# A minibinder for a bacterial cAMP-binding domain

The target is a bacterial cAMP-binding domain of the kind found in CRP and in the regulatory subunits of cAMP-dependent protein kinases.

Target sequence: MDNKFVNYFSKISSLTKEEAEAIAQTMKTQSFEKGDYLLRQGQKSSKTYFILSGCIREYILTDGEEKTTNFFTEEQWAISLNGFTPENSATHNWVCVEDTTVVVGDEEQAQAIFKRFPRFETISRTIMEAAFSEQREALTSYYTDSPEQRYLKLLKSRPDLIQRIPQYHLASYIGVKPESLSRIRKRISSSE

Starting binder sequence: MSRAELKRAIARQFEIQLESATRYVRKLVREGDLSARSYFFAFFIFELALVFEDLLPDAVREYKEALRAFLRASGRSDDFLN

Modelled complex:
């Protein structure tokens, strides 16, 4: 288990030695410290990142308040819409909430790999479609779910995240003040 | 600001991006740029459009039409649009 990025793809479909070597040779990693930004609101360009280790918090700054919309952890992709249209600026921020190591997406190299290995286009499409759907579901939940529902969904699907994230970021994510989060956590713990 | 108010504010900004994306996807078809990279862009926009479809039904419909043309031109399935 010496290449987490290659192993991630192999979980979807077994890779040939040639495919695994090509991915490993072209992947580029980057490390960030806690508090480092990968994307700043207003920025005109955006890269795509695959998290090898760590946690990235996505937030929107509006009216002087940070509104946390997502967290990205191991084996997740951080993708920004505004990176596809050069006229647009980022409407959100990505900041590391712990030391984080990523693979940096390179669209030119991805295209070259798909040309060399046509079946890998299907593998990558399956992966990216799932990643986009997960981001859509998280965003829909942010707009439509109550804070308690949002917390329960997080507890069910990403229980490790609840223990990793400072309370104030988690409170921001579910849309409450930290005091309210403590009350919600106590209530749910008592019921269960 | 309520989450519903925030969604409406973001939807207004997203409508501009979605209209731009619609024109861009049509351009890709005209120029024959039907690569996997172009597909990933177009599919990502589609997924985000679903978040705001209740607020932007006409813009999302226009985008779906452009995306369907792209998928058909590129020989890819359009089943997920149905």
């Amino acid at each position: 288990m010496d290449n987490k990025f290659v192993n991630y793809f192999s979980k979807i479909s077994s890779l040939t030695k040639e495919e695994a070597e090509a991915i490993a040779q072209t992947m580029k990693t980057q490390s960030f410290e806690k508090g480092d930004y990968l994307l700043r609101q207003g920025q005109k360009s955006s890269k795509t990142y695959f998290i090898l280790s760590g946690c990235i918090r996505e937030y929107i700054l509006t009216d002087g308040e940070e509104k946390t919309t997502n967290f990205f952890t191991e084996e997740q992709w951080a993708i920004s819409l505004n990176g596809f249209t050069p006229e647009n600026s980022a409407t959100h921020n990505w900041v590391c909430v712990e030391d984080t190591t990523v693979v940096v997406g390179d669209e030119e190299q991805a295209q070259a790999i798909f040309k060399r290995f046509p079946r890998f286009e299907t593998i990558s499409r399956t992966i990216m479609e799932a990643a986009f759907s997960e981001q859509r579901e998280a965003l829909t939940s942010y707009y439509t779910d109550s804070p308690e529902q949002r917390y329960l969904k997080l507890l069910k699907s990403r229980p490790d995240l609840i223990q990793r994230i400072p309370q104030y970021h988690l409170a921001s994510y579910i849309g409450v003040k930290p005091e309210s989060l403590s009350r919600i956590r106590k209530r749910i713990s008592s019921s269960e | 600001m309520s989450r519903a108010e925030l969604k409406r504010a973001i939807a207004r900004q997203f409508e501009i991006q979605l209209e731009s994306a619609t024109r861009y996807v049509r351009k890709l078809v005209r120029e024959g740029d039907l690569s996997a990279r172009s597909y990933f862009f177009a599919f990502f926009i589609f997924e985000l459009a679903l978040v705001f479809e209740d607020l932007l039904p006409d813009a999302v419909r226009e985008y779906k039409e452009a995306l369907r043309a792209f998928l058909r031109a590129s020989g890819r399935s359009d089943d997920f649009l149905n």

All structures and changes in binding described here are computed predictions, with no laboratory measurement behind them.

## The middle of helix 2 and position 10

The first step puts aspartate in place of Phe40, which lies in the binder's helix 2 against target Ser124, Arg125 and Met128. The short version for this substitution: likely far worse binding than the starting design, which remains the parent. The variant has no reliable placement on the target. Aspartate is probably too short and polar to cover the surface that the ring covers.

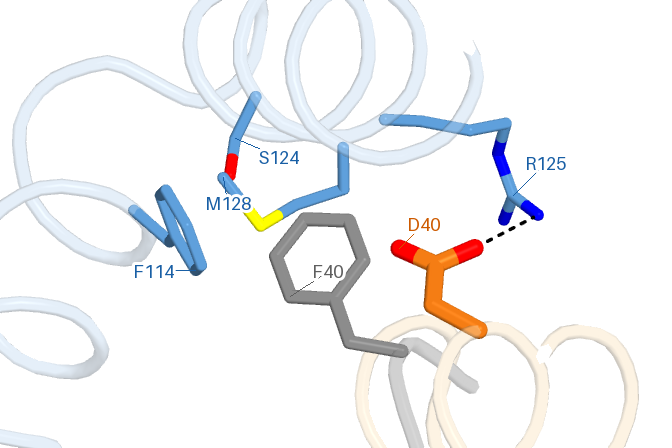
Aspartate (orange) in place of binder Phe40 (gray), with target Phe114, Ser124, Arg125 and Met128 in blue. Here and below, any dashes link polar atoms that lie close in one sampled model; the discussion ignores those that don't recur across predictions.

Next comes methionine in place of the neighboring Phe41, whose ring rests on target loop residues Phe84 and Thr85. Carrying this substitution, the binder forms a predicted interaction that roughly matches the parent's, and the parent is kept. Met41 touches only Phe84, while binder Ser20 gains a hydrogen bond to target Glu87 and binder Tyr24 meets target Phe84. These additions may offset the loss of the ring.

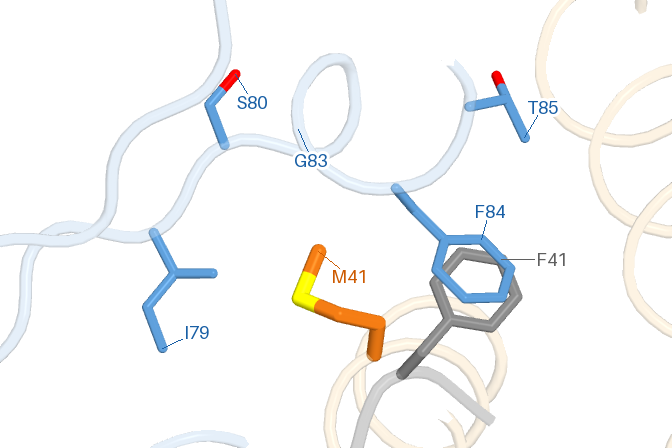
Methionine in place of binder Phe41, near target Ser80, Phe84 and Thr85.

Another step tries asparagine in place of Phe40, again removing the binder's ring from target Ser124, Arg125 and Met128. In this variant, the binder's modelled hold is far weaker, so the parent stays. No trustworthy bound arrangement emerges. Since asparagine is neutral and fares like aspartate, a short, polar side chain seems a better explanation than charge alone.

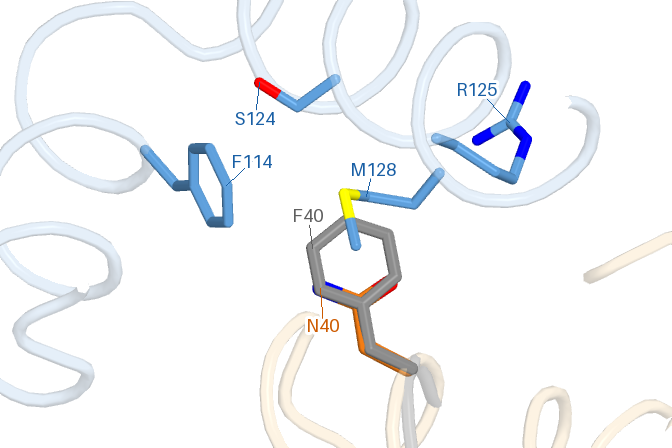
Asparagine in place of binder Phe40, with the variant laid onto the parent's pose beside target Ser124, Arg125 and Met128.

Two substitutions then arrive together: histidine in place of Ile10, which touches target Tyr143 from helix 1, and methionine in place of Phe40, the ring against target Ser124, Arg125 and Met128. If both are introduced, the predicted verdict for binding is a large improvement, and this variant becomes the parent. His10 still lies against Tyr143 and also hydrogen-bonds to it. Met40 gives up Ser124, keeps Arg125 and Met128, and reaches target Phe84 and Phe132. The hydrogen bond and the flexible nonpolar chain could each help, but their contributions cannot be separated.

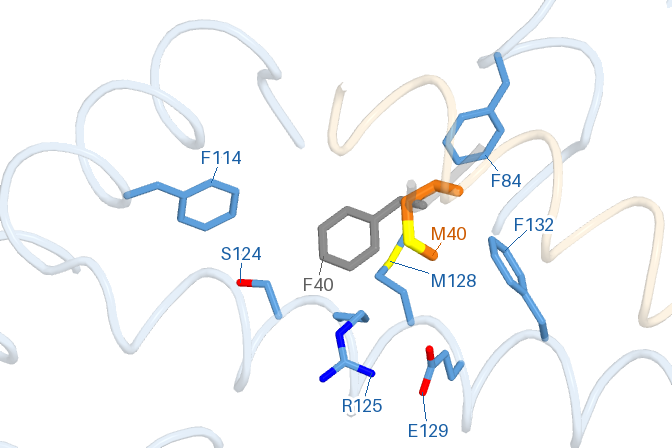
Methionine in place of binder Phe40, among target Phe84, Arg125, Met128 and Phe132.

## The flanks of helix 2

Further along the binder's helix 2, proline goes in place of Leu50, which leans on target Arg136. The proline variant shows essentially unchanged predicted binding and is not carried forward. Pro50 still touches Arg136. Binder His10 gains a hydrogen bond to target Thr62 and binder Phe52 meets target Leu139, while some packing against target Glu129 and Ser133 is lost. Proline usually disturbs a helix, so its tolerance here may not carry over to other designs.

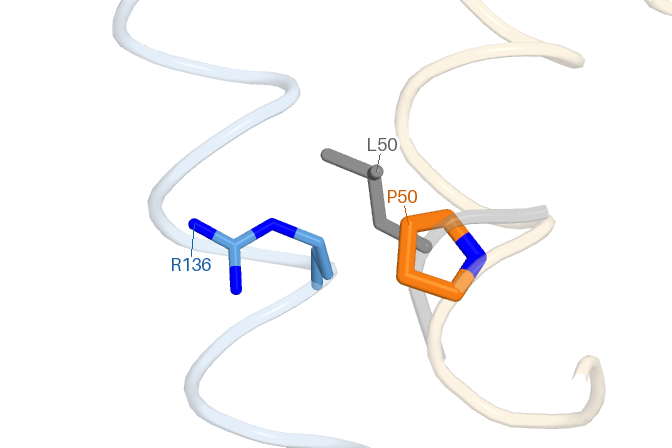
Proline in place of binder Leu50, beside target Arg136.

The following step puts leucine in place of Ala36, a helix 2 residue that only grazes target Glu121. The short version for leucine: likely better binding, and the variant becomes the parent. Leu36 nestles against target Phe114, Glu121 and Arg125, probably filling space that alanine leaves empty. Even charged residues offer carbon stems for such packing. The gain comes despite binder Arg76 now sitting near the similarly charged target Arg125.

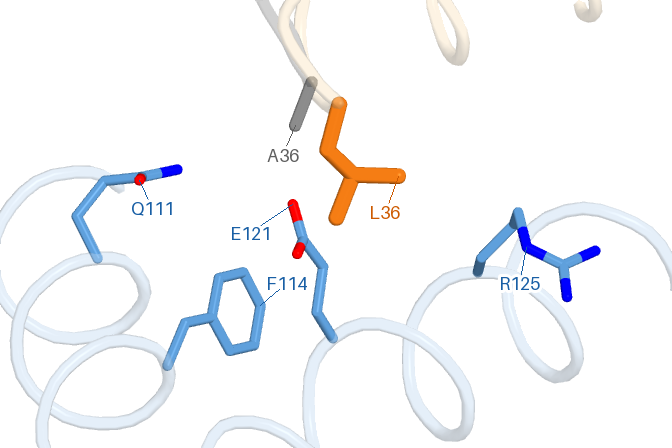
Leucine in place of binder Ala36, with target Phe114, Glu121 and Arg125.

## Around target Tyr143 and Phe132

On helix 1, tyrosine goes in place of His10, which contacts target Ile60 and hydrogen-bonds to target Tyr143. Carrying tyrosine, the binder is predicted to interact more weakly than the parent does, so histidine stays. Tyr10 merely brushes target Thr91 and Tyr143, although binder Arg37 gains a hydrogen bond to the backbone of target Phe84. The larger ring apparently cannot reproduce histidine's fit and bonding geometry.

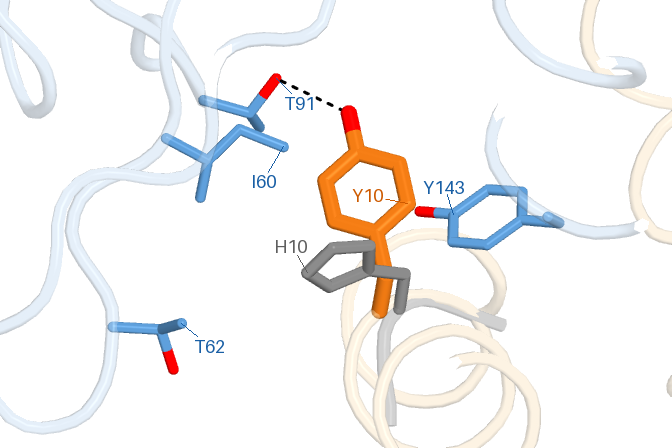
Tyrosine in place of binder His10, with target Ile60, Thr62, Thr91 and Tyr143.

Methionine in place of Phe44 changes a helix 2 residue surrounded by target Ile79, Ser80, Leu81, Phe84 and Phe132. In this variant, the binder's computed hold is about the same, and the parent is retained. Met44 keeps Leu81, Phe84 and Phe132. Binder Met40 and Phe43 lose Phe132, but binder Leu48 picks it up, and His10 bonds to target Thr62. Rearranged nonpolar packing seems to compensate for the missing ring.

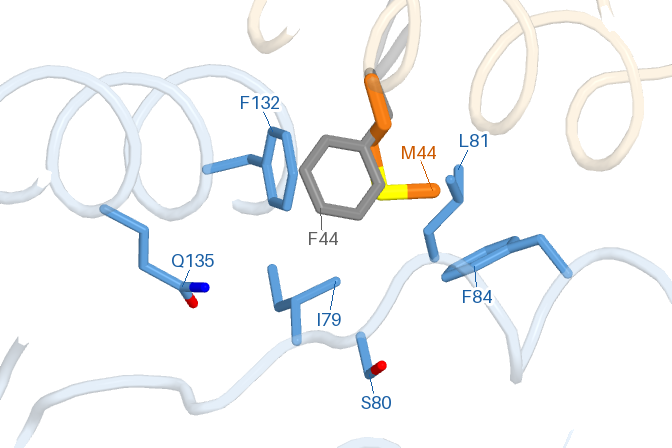
Methionine in place of binder Phe44, among target Ile79, Leu81, Phe84 and Phe132.

Next is serine in place of Lys7, which lies along target Tyr143 from helix 1. If serine is introduced, the expected verdict for binding is impairment, and lysine is kept. Ser7 still touches Tyr143, so the contacts do not explain the result. Lysine's long chain may simply cover the ring better.

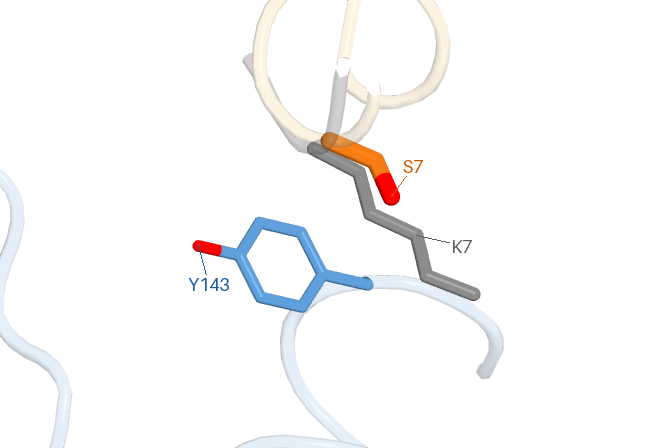
Serine in place of binder Lys7, beside target Tyr143.

## The start of helix 1 and positions 36 and 41

One step combines glutamate in place of Arg3 with isoleucine in place of Leu36. Binder Arg3 hydrogen-bonds to the backbone of target Tyr142 and Asp145 and touches Tyr143, while binder Leu36 contacts target Phe114, Glu121 and Arg125. The double variant shows greatly reduced predicted binding and is set aside. Glu3 loses the hydrogen bonds and only skims Tyr142 and Tyr143. Ile36 loses Arg125, and binder Phe44 parts from target Phe84. Glutamate's inability to donate arginine's hydrogen bonds is a plausible cause, though isoleucine's different branching could also matter.

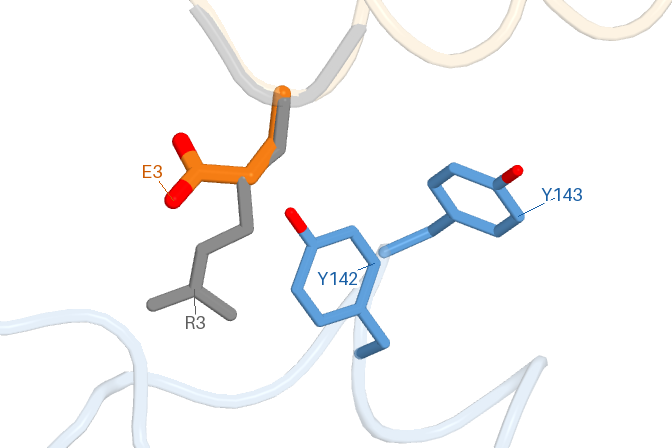
Glutamate in place of binder Arg3, with the parent laid onto the new pose near target Tyr142 and Tyr143.

Another pair puts tyrosine in place of Leu6, which touches target Thr62 and Tyr142, and methionine in place of Phe41, which now touches target Leu81, Phe84 and Thr85. The short version for the pair: likely far worse binding, and neither is kept. Tyr6 trades Thr62 for a hydrogen bond to target Lys67, Met41 retains only Phe84, and binder Phe44 loses target Ile79 and Phe84. Met41 alone makes little difference in the starting design, which casts suspicion on the bulky Tyr6, but the parent has since changed.

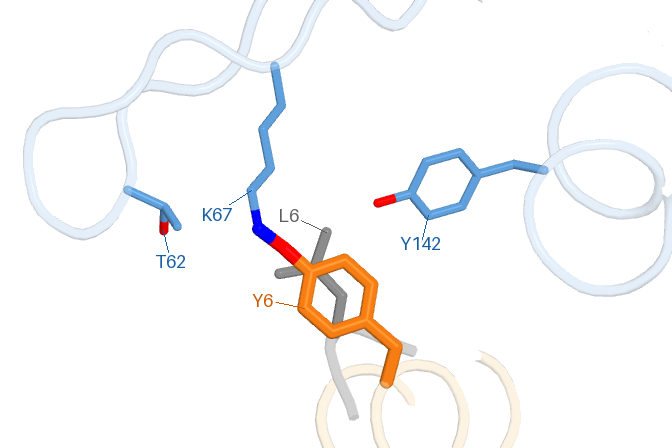
Tyrosine in place of binder Leu6, with target Thr62, Lys67 and Tyr142.

A single substitution follows: leucine in place of Arg3, the binder's link to the backbone of target Tyr142 and Asp145. Carrying leucine, the binder forms a weaker modelled interaction than the parent, which stands. Leu3 makes only glancing contact with target Tyr142 and Tyr143, and binder Phe44 loses target Ile79. With position 3 changed alone, the result suggests that arginine's reach and hydrogen bonds matter.

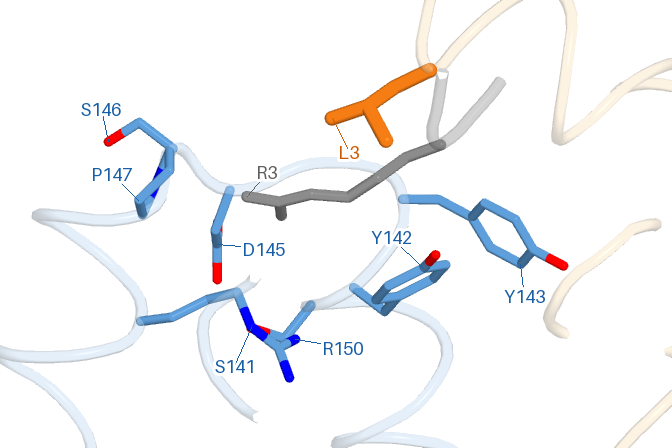
Leucine in place of binder Arg3, near target Tyr142, Tyr143 and Asp145.

## The face of helix 2 and the Arg76 loop

The next step puts lysine in place of Ile45, a helix 2 contact for target Leu81, and glutamate in place of Arg76, a binder loop residue near the positive target Arg125. In this variant, the binder's predicted hold is weaker, and the parent is unchanged. Glu76 forms a salt bridge with Arg125, but Lys45 finds no lasting partner, binder Phe44 loses target Ile79 and Ser80, and binder Leu50 leaves target Arg136. Lost packing may outweigh the better charge pairing, though neither substitution is tested alone.

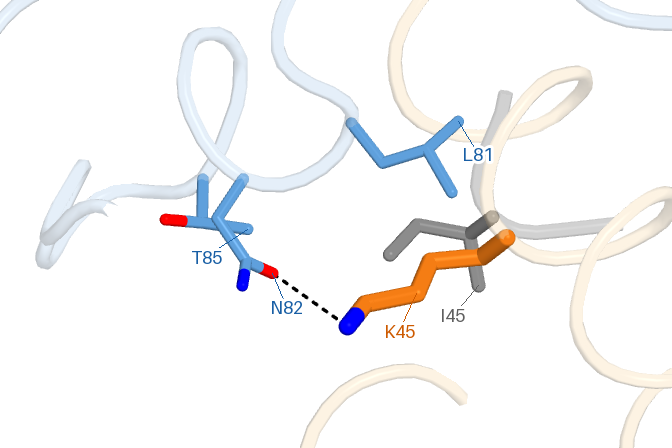
Lysine in place of binder Ile45, near target Leu81, Asn82 and Thr85.

Lysine in place of Leu36 alters the binder's contact with target Phe114, Glu121 and Arg125. If it is introduced, the computed verdict for binding is severe impairment, so leucine stays. Lys36 has only faint contact with target Phe114, Glu121 and Ser124. Binder Arg37 loses its salt bridge to target Glu107, and binder Met40 and Leu6 lose target Arg125 and Tyr142, respectively. Despite the nearby Glu121, this site seems to favor nonpolar bulk over a positive charge.

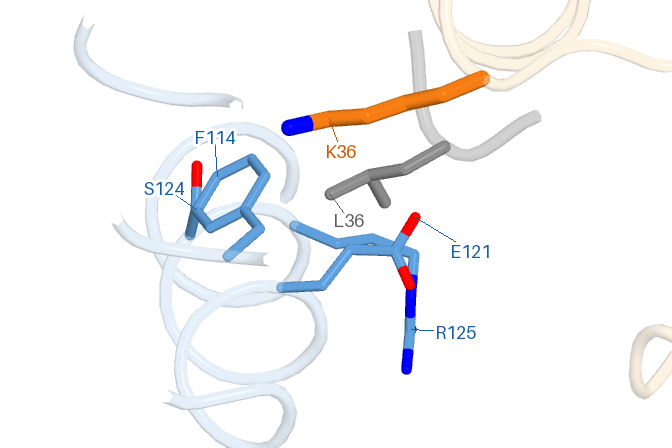
Lysine in place of binder Leu36, with target Phe114, Glu121, Ser124 and Arg125.

Glutamine in place of Phe41 comes together with tyrosine in place of Val51. Binder Phe41 rests on target Leu81, Phe84 and Thr85, and binder Val51 sits among target Arg136, Leu139 and Tyr143. The variant shows sharply reduced predicted binding and is dropped. Its position on the target is too uncertain for contacts to be read. Glutamine may weaken a nonpolar patch, tyrosine may crowd a valine-sized space, or both.

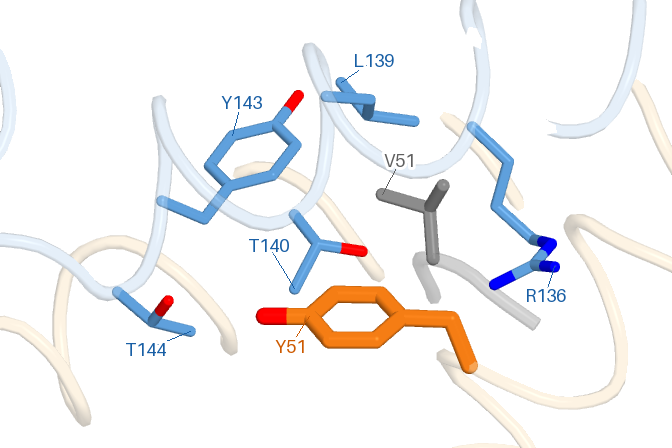
Tyrosine in place of binder Val51, with target Arg136, Leu139, Thr140 and Tyr143.

Glutamate then goes in place of Met40, which in this parent lies against target Arg125, Met128 and Phe132. The short version for glutamate: likely no real change, and methionine is retained. Glu40 contacts target Phe84, Met128 and Phe132. Its side chain is one carbon longer than those of aspartate and asparagine, which may let it pack while keeping the polar tip clear. This parent also has His10 and Leu36, which could make it more forgiving.

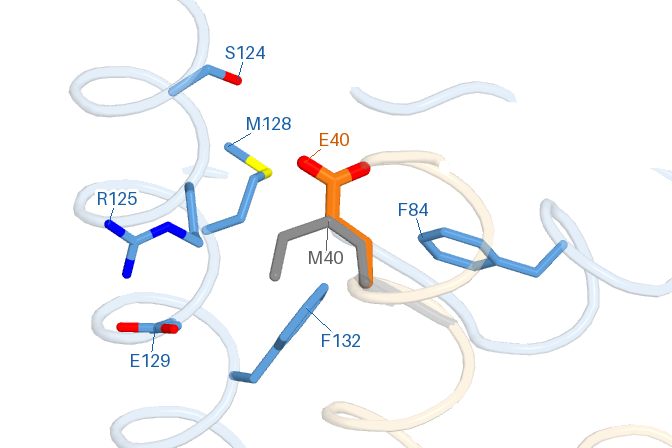
Glutamate in place of binder Met40, among target Phe84, Arg125, Met128 and Phe132.

Tyrosine in place of Phe44 adds a hydroxyl to the binder ring that contacts target Ile79, Ser80, Leu81, Phe84 and Phe132. Carrying tyrosine, the binder forms a stronger predicted interaction than the parent and replaces it. Tyr44 keeps only Ser80, Leu81 and Phe132, and binder Leu6, Phe41 and Ile45 also shed contacts. However, binder His10 bonds to target Thr62, and binder Ile16 and Gln17 reach target Glu87. The hydroxyl shows no hydrogen bond to the target, so the benefit may come from a shift that engages more of helix 1.

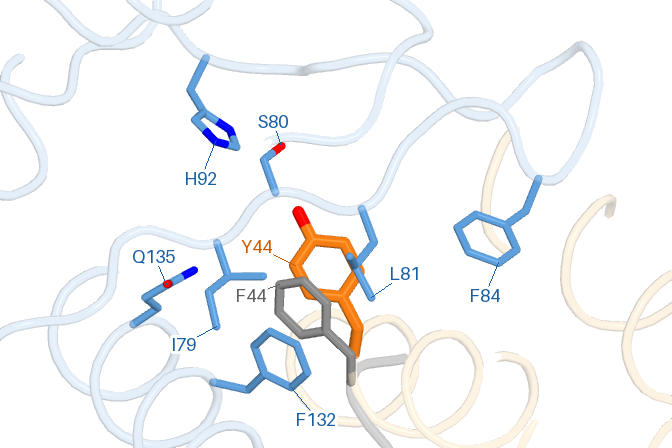
Tyrosine in place of binder Phe44, among target Ser80, Leu81, Phe84 and Phe132.

Histidine in place of Arg37 changes a helix 2 residue that touches target Phe84 and forms a salt bridge with target Glu107. In this variant, the binder's expected hold is weaker, so arginine stays. His37 keeps both partners, but a hydrogen bond replaces the salt bridge. Binder Phe41 regains target Thr85, while the links from binder His10, Ile16 and Gln17 to target Thr62 and Glu87 disappear. A shorter, mostly neutral side chain probably anchors this region less well.

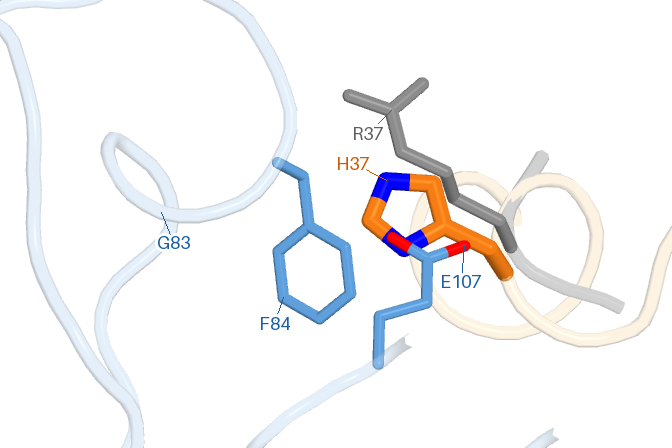
Histidine in place of binder Arg37, with target Gly83, Phe84 and Glu107.

## The whole interface

The best design overall carries histidine in place of Ile10, leucine in place of Ala36, methionine in place of Phe40 and tyrosine in place of Phe44. Its interface is modelled with confidence, and its predicted binding is far better than that of the starting design.

Final binder sequence: MSRAELKRAHARQFEIQLESATRYVRKLVREGDLSLRSYMFAFYIFELALVFEDLLPDAVREYKEALRAFLRASGRSDDFLN

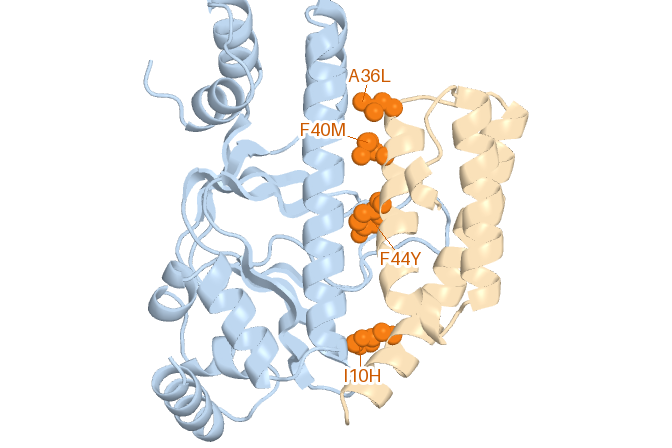
The final complex, with the target in pale blue, the binder in pale orange and the side chains that differ from the start as orange spheres.

On the binder's helix 2, the predictions favor a largely nonpolar face. They prefer leucine at 36, against target Phe114, to alanine or lysine. Position 40 appears to need a side chain long enough to pack against target Met128, as methionine and even glutamate do. At 44, beside target Leu81 and Phe132, tyrosine does best, with phenylalanine and methionine about equal behind it. Arginine is favored at 37, where it pairs with target Glu107. Binder Tyr39, Phe43 and Glu47 also line the interface, meeting target Glu129, Phe132 and Arg136, but they are untested.

On helix 1, the predictions favor arginine at 3 for hydrogen bonding to the target backbone, lysine at 7 along target Tyr143, and histidine at 10, bonded to target Thr62 and Tyr143. Histidine outperforms tyrosine there, although its advantage over isoleucine is never isolated.

The predictions argue against short polar residues at binder position 40, lysine at 36, and the shorter replacements tried for Arg3, Lys7 and Arg37. Paired substitutions give less certain warnings against bulky rings at 6 and 51 and polar side chains at 41 and 45. They also suggest avoiding a new hydrogen bond or salt bridge that comes at the cost of the surrounding packing.